The target, a bacterial DinB family protein: MFASSGLLDIHQRSHLSLQKLVDHCAGFSQEELSREIDGFGYPSIRHQLHHVIGAEHYWLGVLQGEMLVDEDPADMADIDALRAYRKRVVAKTVEYLQTADETELNTRRKVTAWGPREIELVPAHVILRTQTHIFQHQGQVAAMCRLLGRPISPGLDFPLT

The starting antibody Fv: VH: EVQLVESGGSVVQPGRALRLSCAASGITISDYNMYWVRQAPGKGLEWLGVIGYRNGNTYYADSVKGRFTISRDNSKNTLYLQMNSLRIEDTAVYYCAKLPSYLRPGEDGTAVWGQGTTVTVSS VL: QSVLTQPRSVSGSPGQSVTISCTGTSSEVDRLLFISWYQQHPGKAPKFMIYDDSKRASGVPDRFSGSKSGNTASLIISGLQAEDEADYYCSSLMLDGNTVFGGGTQLTVL

Backbone model:
């Protein structure tokens, strides 16, 4: 069973980490952010960051029963747009967790996802998935940063302080 | 038209308790996070706490945690602030507010404040 | 007192522009989200002016604008008028869900 305060703490710490990555990526030009690197399903830094932020936005919509539409990737061409998008999604998730009933968070229920499909899930697991998903993609972006010649310093792990 | 009207402010001695009310009209308070904010004489705005609209969970500033309690009565559309163990530094105008909401579409551009009720703590 | 620092006072003459700054402290700046601005005349409740760093609230004149650069947000008031004399507060949602206010800036119109 997951307390809403615990999920808030996990969410806060995950986003402090993601903010460090986004800030590092601000050192790339817009061309470098959009440069496609073979071997990645989301082939540029911009695609990766947009995807990880957009996935949190999408799943929050699923939990709220809202059809949230991803922002157009072309509108996310620069790092300041990605920063603003992340902050909008963060603010929504913070409010959701502040207002969520803890029984609701921990109770299996039906939702509509992946189009018209109904699936059963536990809302707390959805929130945790969006946060672990950040770290999955941070590893890919860190590799891309190195391949583009501007490796990120250590410190993207889940913050302990 | 949305209105928030605070009441219950008075002059009280240190160590006493006081309950403030915030009557809402034109807005259903159980649909929004609702806030208490105070302003000491000649000082700035100080956030005190919030009550969550779906779960009723409350969060408080460190300055009042353990002494103040936010609650609501949805049948009366009324928000409350129970203030215990009052101190001289709690002297202020107390506001209730609906502040910007980011989860609900279109609510990030709205805020509504009451006119405030004055609490004076003196011996 | 606050994680958001504002100058205590600013002044300007009618028709001129003034800028009021709002800066996050170094220890808390990474926890700030969007900046809002409020205007407060003496004896009155705060009035909502700017949200999401730069968007004007409904009914706010175009001479009020907001911006953010790095860790500093700015409220810019152009075409200054006598009725703009008031206290101005910045505010932010924090990552932990708390809301904070800056210490306030007293604008005097000379």
């Amino acid at each position: 069973m997951f307390a809403s305060s615990g999920l808030l703490d996990i969410h806060q710490r995950s986003h402090l980490s993601l903010q460090k990555l986004v800030d590092h990526c601000a050192g790339f030009s817009q061309e470098e952010l959009s440069r496609e690197i073979d071997g990645f399903g989301y082939p540029s830094i911009r695609h990766q960051l947009h995807h990880v932020i957009g996935a949190e936005h999408y799943w929050l919509g699923v939990l709220q029963g809202e059809m949230l539409v991803d922002e157009d990737p072309a509108d996310m061409a620069d790092i300041d747009a990605l920063r603003a998008y992340r902050k909008r999604v963060v603010a929504k998730t913070v409010e959701y967790l502040q207002t969520a009933d803890e029984t609701e968070l921990n109770t299996r229920r039906k939702v509509t996802a992946w189009g018209p499909r109904e699936i059963e899930l536990v809302p707390a697991h959805v929130i945790l998935r969006t946060q672990t998903h950040i770290f999955q993609h941070q590893g890919q972006v860190a590799a891309m940063c190195r391949l583009l010649g501007r490796p990120i310093s250590p410190g993207l792990d889940f913050p302990l302080t | 038209e949305v209105q928030l009207v605070e009441s219950g402010g008075s002059v009280v001695q240190p160590g006493r308790a006081l309950r403030l009310s915030c009557a809402a009209s034109g807005i259903t308070i159980s649909d929004y996070n609702m806030y208490w904010v105070r302003q000491a004489p000649g000082k700035g705005l100080e956030w005190l706490g919030v009550i969550g609209y779906r779960n009723g969970n409350t969060y408080y500033a460190d300055s009042v945690k353990g002494r103040f309690t936010i609650s609501r009565d949805n049948s009366k559309n009324t928000l409350y602030l129970q203030m215990n163990s009052l101190r001289i530094e709690d002297t202020a105008v107390y506001y209730c507010a609906k502040l910007p909401s980011y989860l609900r579409p279109g609510e990030d551009g709205t805020a509504v404040w009451g006119q405030g009720t004055t609490v004076t703590v003196s011996s | 007192q606050s994680v958001l620092t504002q100058p205590r006072s600013v002044s300007g003459s009618p028709g001129q522009s003034v800028t009021i700054s709002c800066t996050g402290t170094s220890s808390e700046v990474d926890r700030l989200l969007f900046i809002s601005w409020y205007q407060q005349h003496p004896g009155k409740a705060p009035k909502f002016m700017i949200y999401d760093d730069s968007k004007r609230a409904s009914g706010v004149p175009d001479r009020f604008s907001g911006s953010k650069s790095g860790n500093t947000a700015s409220l810019i008031i152009s075409g200054l008028q006598a009725e703009d004399e008031a206290d101005y507060y910045c505010s932010s949602l924090m990552l932990d869900g708390n809301t904070v206010f800056g210490g306030g800036t007293q604008l005097t119109v000379l």

The site was mostly helical, with Gln12, Leu16 and Gln19 on one side and the stretch from Lys87 to Thr99 on the other. Numbering is sequential along each chain. Antibody residues are labelled heavy-chain or light-chain, and unlabelled numbered residues are the target's. All structures and binding effects were computed rather than measured, and may be mistaken. Each mutant was compared with the template, the best design up to that point.

## Mutant 1

Glycine went in place of heavy-chain Ser101, which hydrogen-bonded to Glu95, and glutamine in place of light-chain Arg31, which touched Gln12 and Leu16. Predicted binding was essentially unchanged, so the template stayed. Both positions lost most of their contact, perhaps offset by new hydrogen bonds from heavy-chain Asn55 and Asn57.

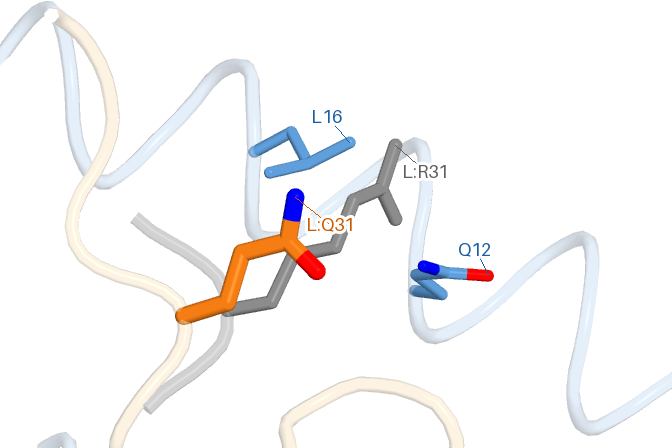
Glutamine in place of light-chain Arg31 near Gln12 and Leu16, with the old side chain gray, the new orange and the target blue. Only one of the repeated predictions is pictured each time, with dashes for its possible hydrogen bonds; the text counts only contacts that most of the models share.

## Mutant 2

This mutant had tyrosine in place of heavy-chain Leu103, which nestled among Leu60, Gln64, Lys92, Glu95 and Tyr96, and lysine in place of light-chain Leu95, which touched Gln12 and Leu16. Predicted binding was far weaker. No reliable pose emerged, so disrupted packing was only a possible explanation.

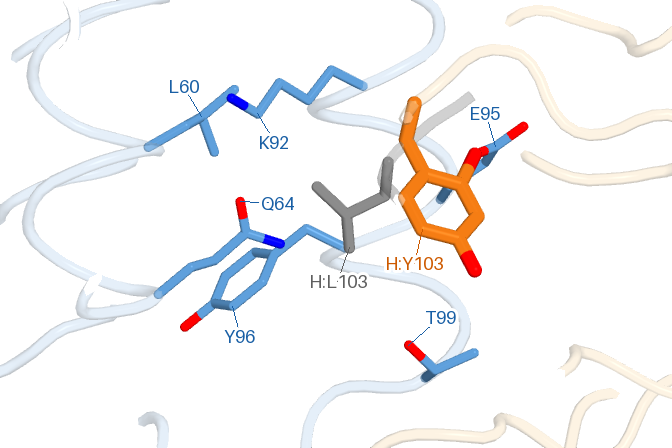
Tyrosine in place of heavy-chain Leu103, with Gln64, Glu95 and Tyr96.

## Mutant 3

Next came leucine in place of light-chain Asp96 and serine in place of light-chain Gly97, whose backbones bonded to Gln12 and Gln98 respectively. The pair was expected to reduce affinity greatly. The complex could not be modelled confidently; possibly the loop's shape depended on glycine.

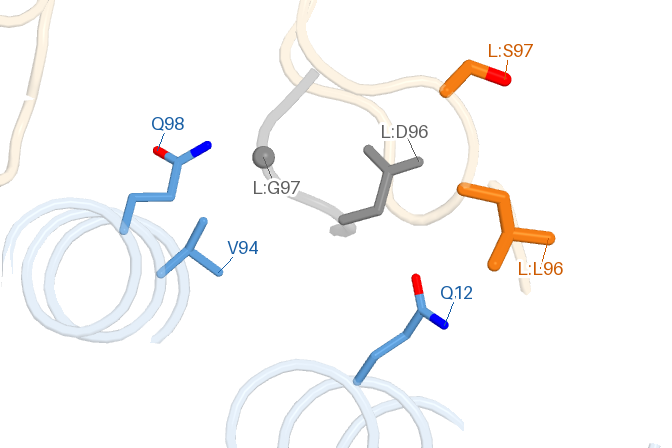
Light-chain Leu96 and Ser97 overlaid on the template's pose, near Gln12 and Gln98.

## Mutant 4

Tyrosine stood in place of light-chain Phe34, which lay against Lys87 and Arg88, and leucine in place of light-chain Gly97, the partner of Gln98. Predicted binding fell sharply. With the pose uncertain, contacts offered no explanation.

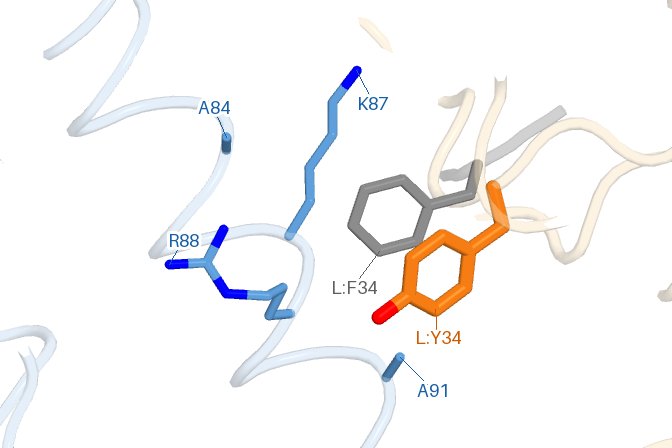
Tyrosine in place of light-chain Phe34, near Lys87 and Arg88.

## Mutant 5

Histidine went in place of heavy-chain Asn33, which grazed Glu95, Gln98 and Thr99. With it came lysine in place of heavy-chain Gly109, which had no stable contact, and glycine in place of light-chain Asp30, which touched Gln19. Predicted binding improved, and this became the template.

The histidine hydrogen-bonded to the Glu95 backbone, while the lysine and glycine made little or no contact. Heavy-chain Tyr53 also gained a bond to Gln64. Histidine's longer reach plausibly helped, though it was never tested alone.

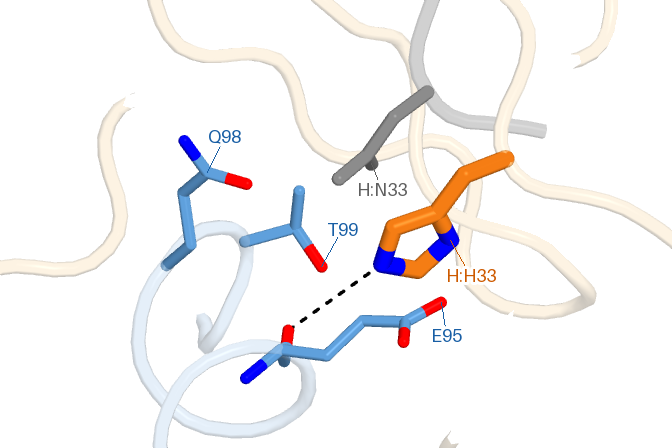
Histidine in place of heavy-chain Asn33, near Glu95, Gln98 and Thr99.

## Mutant 6

Tyrosine returned in place of light-chain Phe34, beside Lys87, Arg88 and Ala91, now with arginine in place of light-chain Gly97, bonded to Gln98. The mutant was predicted to bind much more weakly. Tyrosine added a bond to the Arg88 backbone and arginine one to Ser4, but heavy-chain contacts with Gln64, Lys92 and Gln98 were lost, suggesting a poorer overall fit.

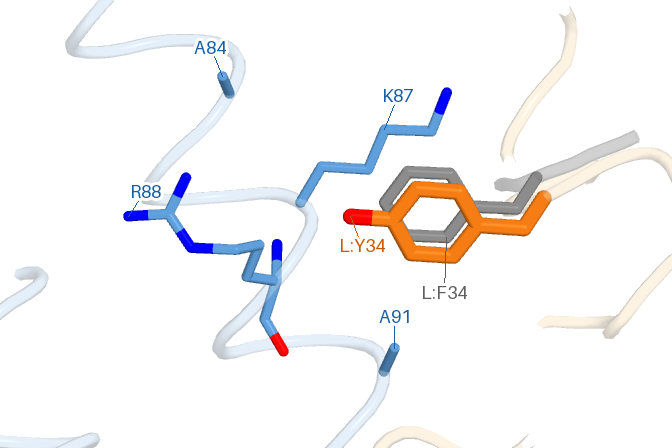
Tyrosine in place of light-chain Phe34, with Lys87, Arg88 and Ala91.

## Mutant 7

Here valine was in place of heavy-chain Pro105, which rested on Glu66 and Leu68, and tyrosine in place of light-chain Gly97, beside Gln98. Predicted binding was greatly reduced. The Gln98 bond survived, and valine traded proline's packing for a backbone bond to Glu66. Removing either proline or glycine may have unsettled a loop.

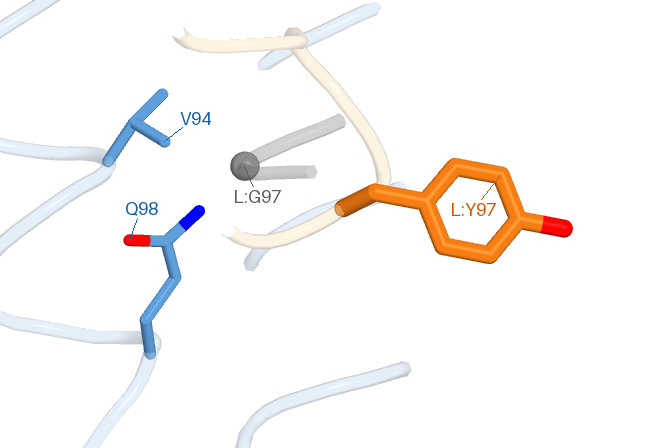
Tyrosine in place of light-chain Gly97, near Val94 and Gln98.

## Mutant 8

Phenylalanine went in place of heavy-chain Leu103, packed among Gln64, Lys92, Glu95 and Tyr96. Arginine in place of heavy-chain Gly52 and glycine in place of light-chain Asp96 changed residues that only brushed the target. Predicted binding was much weaker. Arginine reached Gln98 and glycine bonded to Gln12, but phenylalanine scarcely made contact, and heavy-chain His33 lost Glu95. The ring may have fitted leucine's niche poorly.

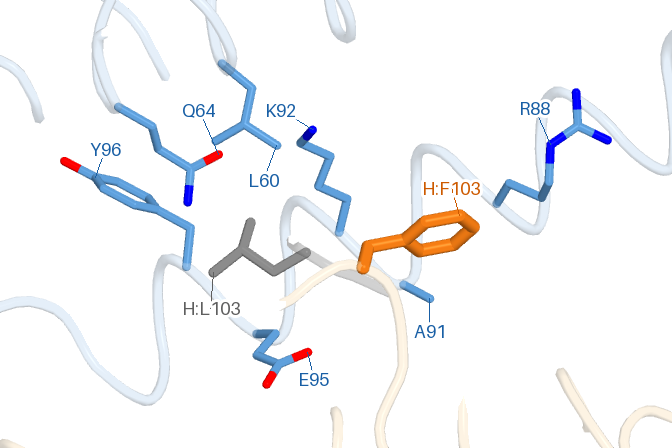
Phenylalanine in place of heavy-chain Leu103, with Lys92, Glu95 and Tyr96.

## Mutant 9

Arginine in place of heavy-chain Ser101 and glutamine in place of heavy-chain Tyr102 changed two partners of Glu95; the tyrosine also touched Ala91 and Lys92. Expected affinity dropped steeply. Glutamine kept the backbone bond but lost Lys92, and neither arginine nor heavy-chain His33 bonded to Glu95. Since glycine had been tolerated instead of serine, crowding seemed likelier to matter than the missing hydroxyl.

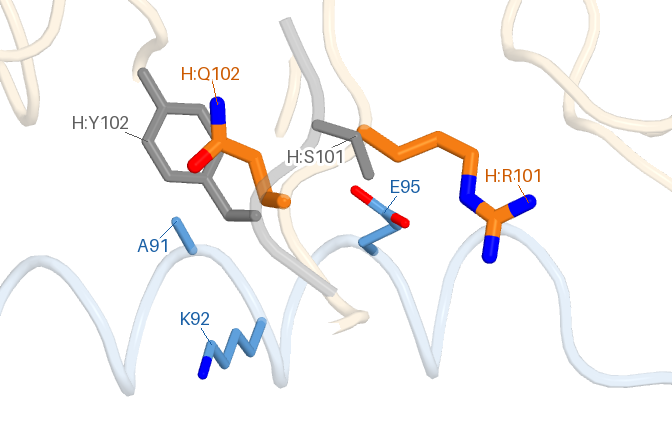
Heavy-chain Arg101 and Gln102 substitutions, near Ala91, Lys92 and Glu95.

## Mutant 10

Phenylalanine again stood in place of heavy-chain Leu103, in the niche by Tyr96, with lysine in place of light-chain Arg31, which touched Leu16. Predicted binding was reduced. Lysine contacted Gln12 and Leu16, and this time the ring packed, though without Lys92. Heavy-chain His33 and Tyr53 lost hydrogen bonds, again hinting at excess bulk.

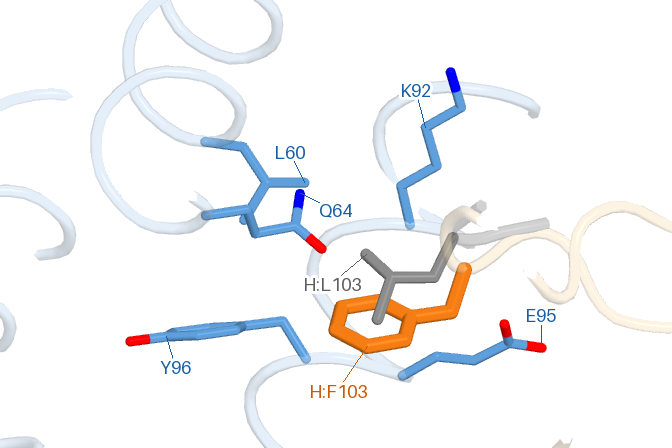
Phenylalanine in place of heavy-chain Leu103, near Gln64, Glu95 and Tyr96.

## Mutant 11

This mutant carried tyrosine in place of heavy-chain Asp108, which had no lasting contact, and proline in place of light-chain Phe34, against Lys87, Arg88 and Ala91. It was predicted to bind more tightly and became the template.

Proline kept Lys87, while tyrosine took over Arg88, whose flat charged group suits an aromatic neighbour. Light-chain Arg31 gained a salt bridge to Asp23, and the heavy-chain Leu103 backbone bonded to Gln64 and Lys92. The substitutions may have cooperated, one making room for the other.

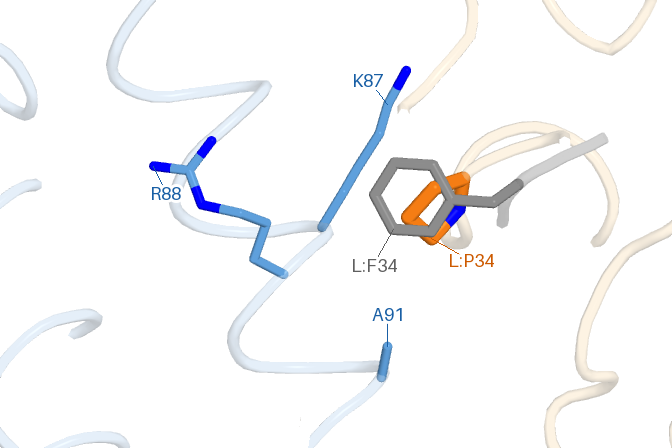
Proline in place of light-chain Phe34, near Lys87, Arg88 and Ala91.

## Mutant 12

Tyrosine went in place of heavy-chain Arg54, salt-bridged to Glu66, and leucine in place of light-chain Glu28, which skimmed Leu16. Predicted binding was about the same, and the template was kept. Leucine's new packing against Gln12 and Leu16 perhaps balanced the lost bridge.

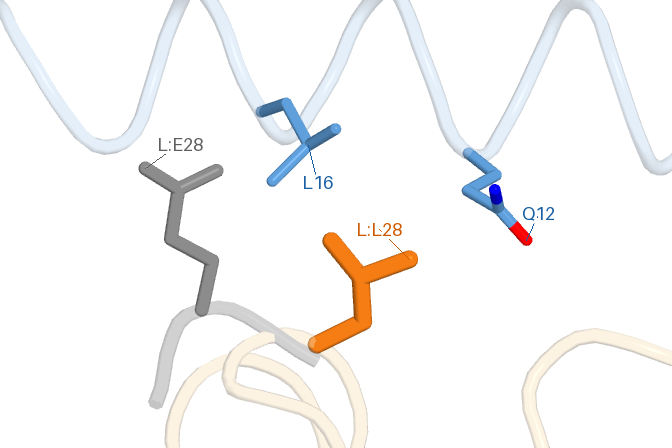
Leucine in place of light-chain Glu28 near Gln12 and Leu16, with the template overlaid on the new pose.

## Mutant 13

Threonine in place of heavy-chain Ser101 and asparagine in place of heavy-chain Leu103 altered two contacts with Glu95, alongside arginine in place of light-chain Gly97 at Gln98. Predicted binding was weaker. Threonine and arginine preserved the existing bonds, but asparagine lost the packing against Glu95 and Tyr96, perhaps being too polar.

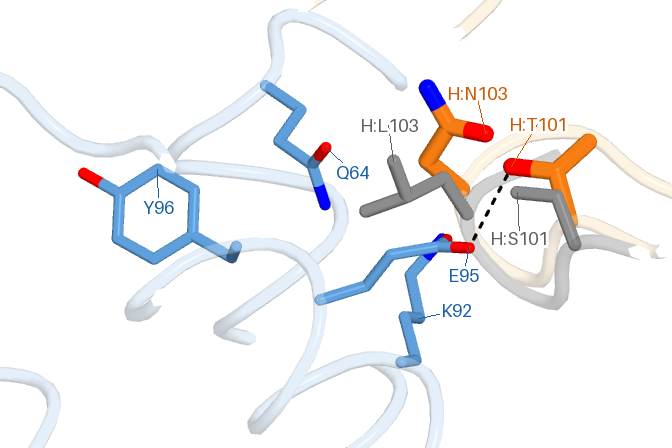
Heavy-chain Thr101 and Asn103 substitutions, with Gln64, Glu95 and Tyr96.

## Mutant 14

Histidine stood in place of heavy-chain Asn57, bonded to the Thr99 backbone, and lysine in place of light-chain Leu32, against His15, Leu16 and Gln19. These were expected to reduce affinity. Histidine touched Thr99 and Asp101 without that bond, and lysine exchanged His15 for a bond to the Gln12 backbone. Either loss could have mattered.

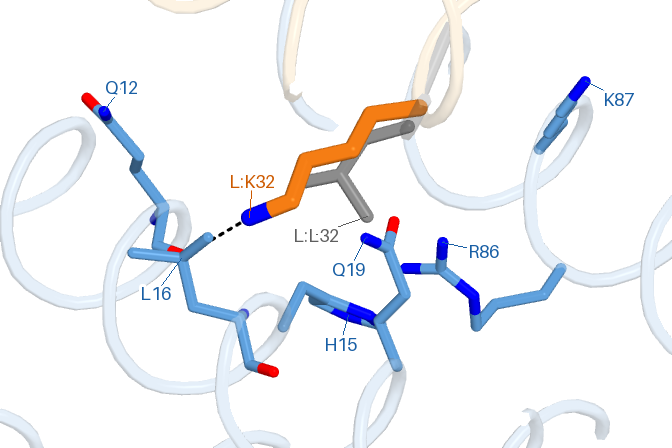
Lysine in place of light-chain Leu32, near Gln12, His15 and Leu16.

## Mutant 15

The light-chain substitutions were histidine in place of Arg31, phenylalanine in place of Leu33 and glutamate in place of Asp53. The originals respectively bridged to Asp23, covered Val90 and Ala91, and bridged to Lys87. The mutant was predicted to bind more weakly. Phenylalanine added Val94 and glutamate kept its bridge, while histidine met Gln19 and Arg86 instead of Asp23. Light-chain Leu32 and Leu93 lost contacts, suggesting that the newcomers displaced their neighbours.

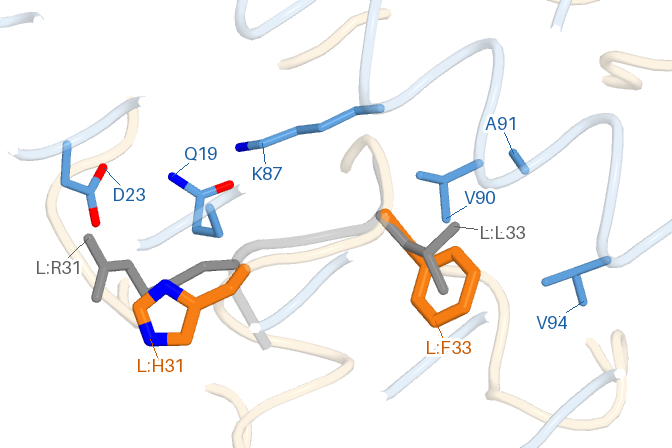
Light-chain His31 and Phe33 substitutions, with Gln19, Asp23, Val90 and Val94.

## Mutant 16

Aspartate went in place of heavy-chain Tyr53, hydrogen-bonded to Gln64, and tyrosine in place of light-chain Thr99, which grazed the target's Gln98. Predicted binding was stronger, making this the template. Neither new residue held a steady contact, and heavy-chain Arg54 lost its bridge to Glu66, so the contacts did not explain the gain.

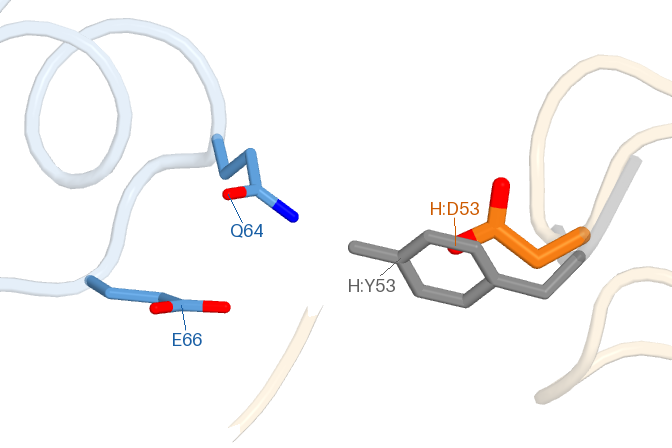
Aspartate in place of heavy-chain Tyr53, with Gln64 and Glu66.

## Mutant 17

Arginine stood in place of heavy-chain Ser101, bonded to Glu95; asparagine in place of heavy-chain Pro105, which brushed Glu66; and phenylalanine in place of light-chain Leu32, against His15, Leu16 and Gln19. Predicted binding was far weaker. Asparagine bonded to the Val69 backbone, but phenylalanine left leucine's patch, and arginine merely rested on Glu95. Heavy-chain His33 lost its bond there, again suggesting crowding.

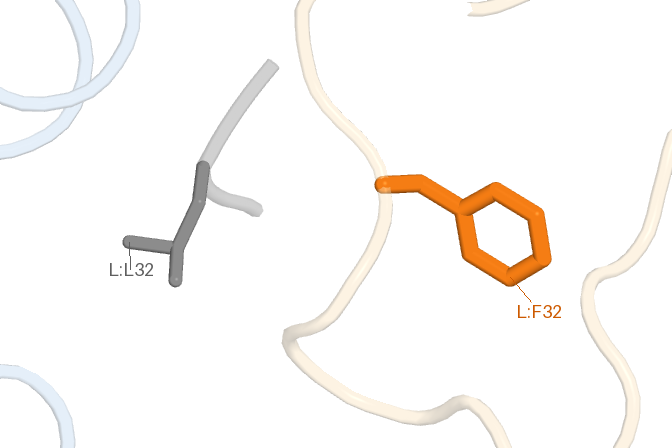
Phenylalanine in place of light-chain Leu32, with the template overlaid on the new pose and no target residue near enough to draw.

## The resulting design

Mutant 16, which also carried the substitutions of mutants 5 and 11, was best overall and was predicted to bind far more tightly than the start.

Its sequence: VH: EVQLVESGGSVVQPGRALRLSCAASGITISDYHMYWVRQAPGKGLEWLGVIGDRNGNTYYADSVKGRFTISRDNSKNTLYLQMNSLRIEDTAVYYCAKLPSYLRPGEYKTAVWGQGTTVTVSS VL: QSVLTQPRSVSGSPGQSVTISCTGTSSEVGRLLPISWYQQHPGKAPKFMIYDDSKRASGVPDRFSGSKSGNTASLIISGLQAEDEADYYCSSLMLDGNYVFGGGTQLTVL

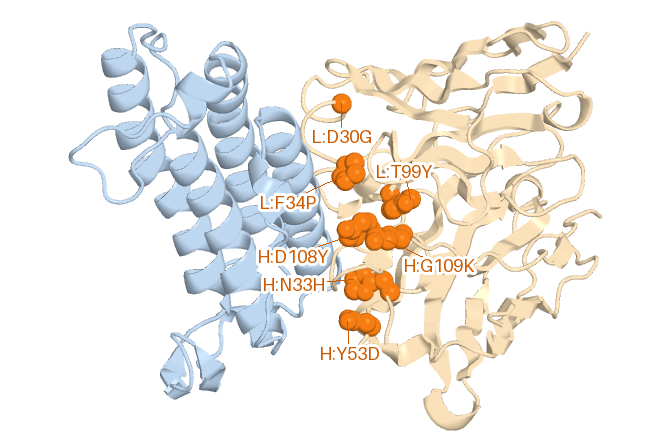
The final complex, with the target pale blue, the antibody pale orange and changed side chains as orange spheres.

The predictions favored a close fit around Glu95, with heavy-chain His33 bonding to its backbone, a small residue at heavy-chain 101, and heavy-chain Tyr102 and Leu103 packing alongside. Light-chain Gly97 held Gln98, while heavy-chain Asn55 and Asn57 bonded to the target's Thr99 backbone.

Light-chain leucines 32, 33, 93 and 95 supplied aliphatic cover across the helices. The basic pair Lys87 and Arg88 was met by acidic light-chain Asp53 and Asp52, compact light-chain Pro34 and aromatic heavy-chain Tyr108.

The predictions disfavored replacing light-chain Gly97 or Leu32, aromatic or polar residues at heavy-chain 103, and arginine at heavy-chain 101. Because substitutions always came in groups, these preferences remained inferences.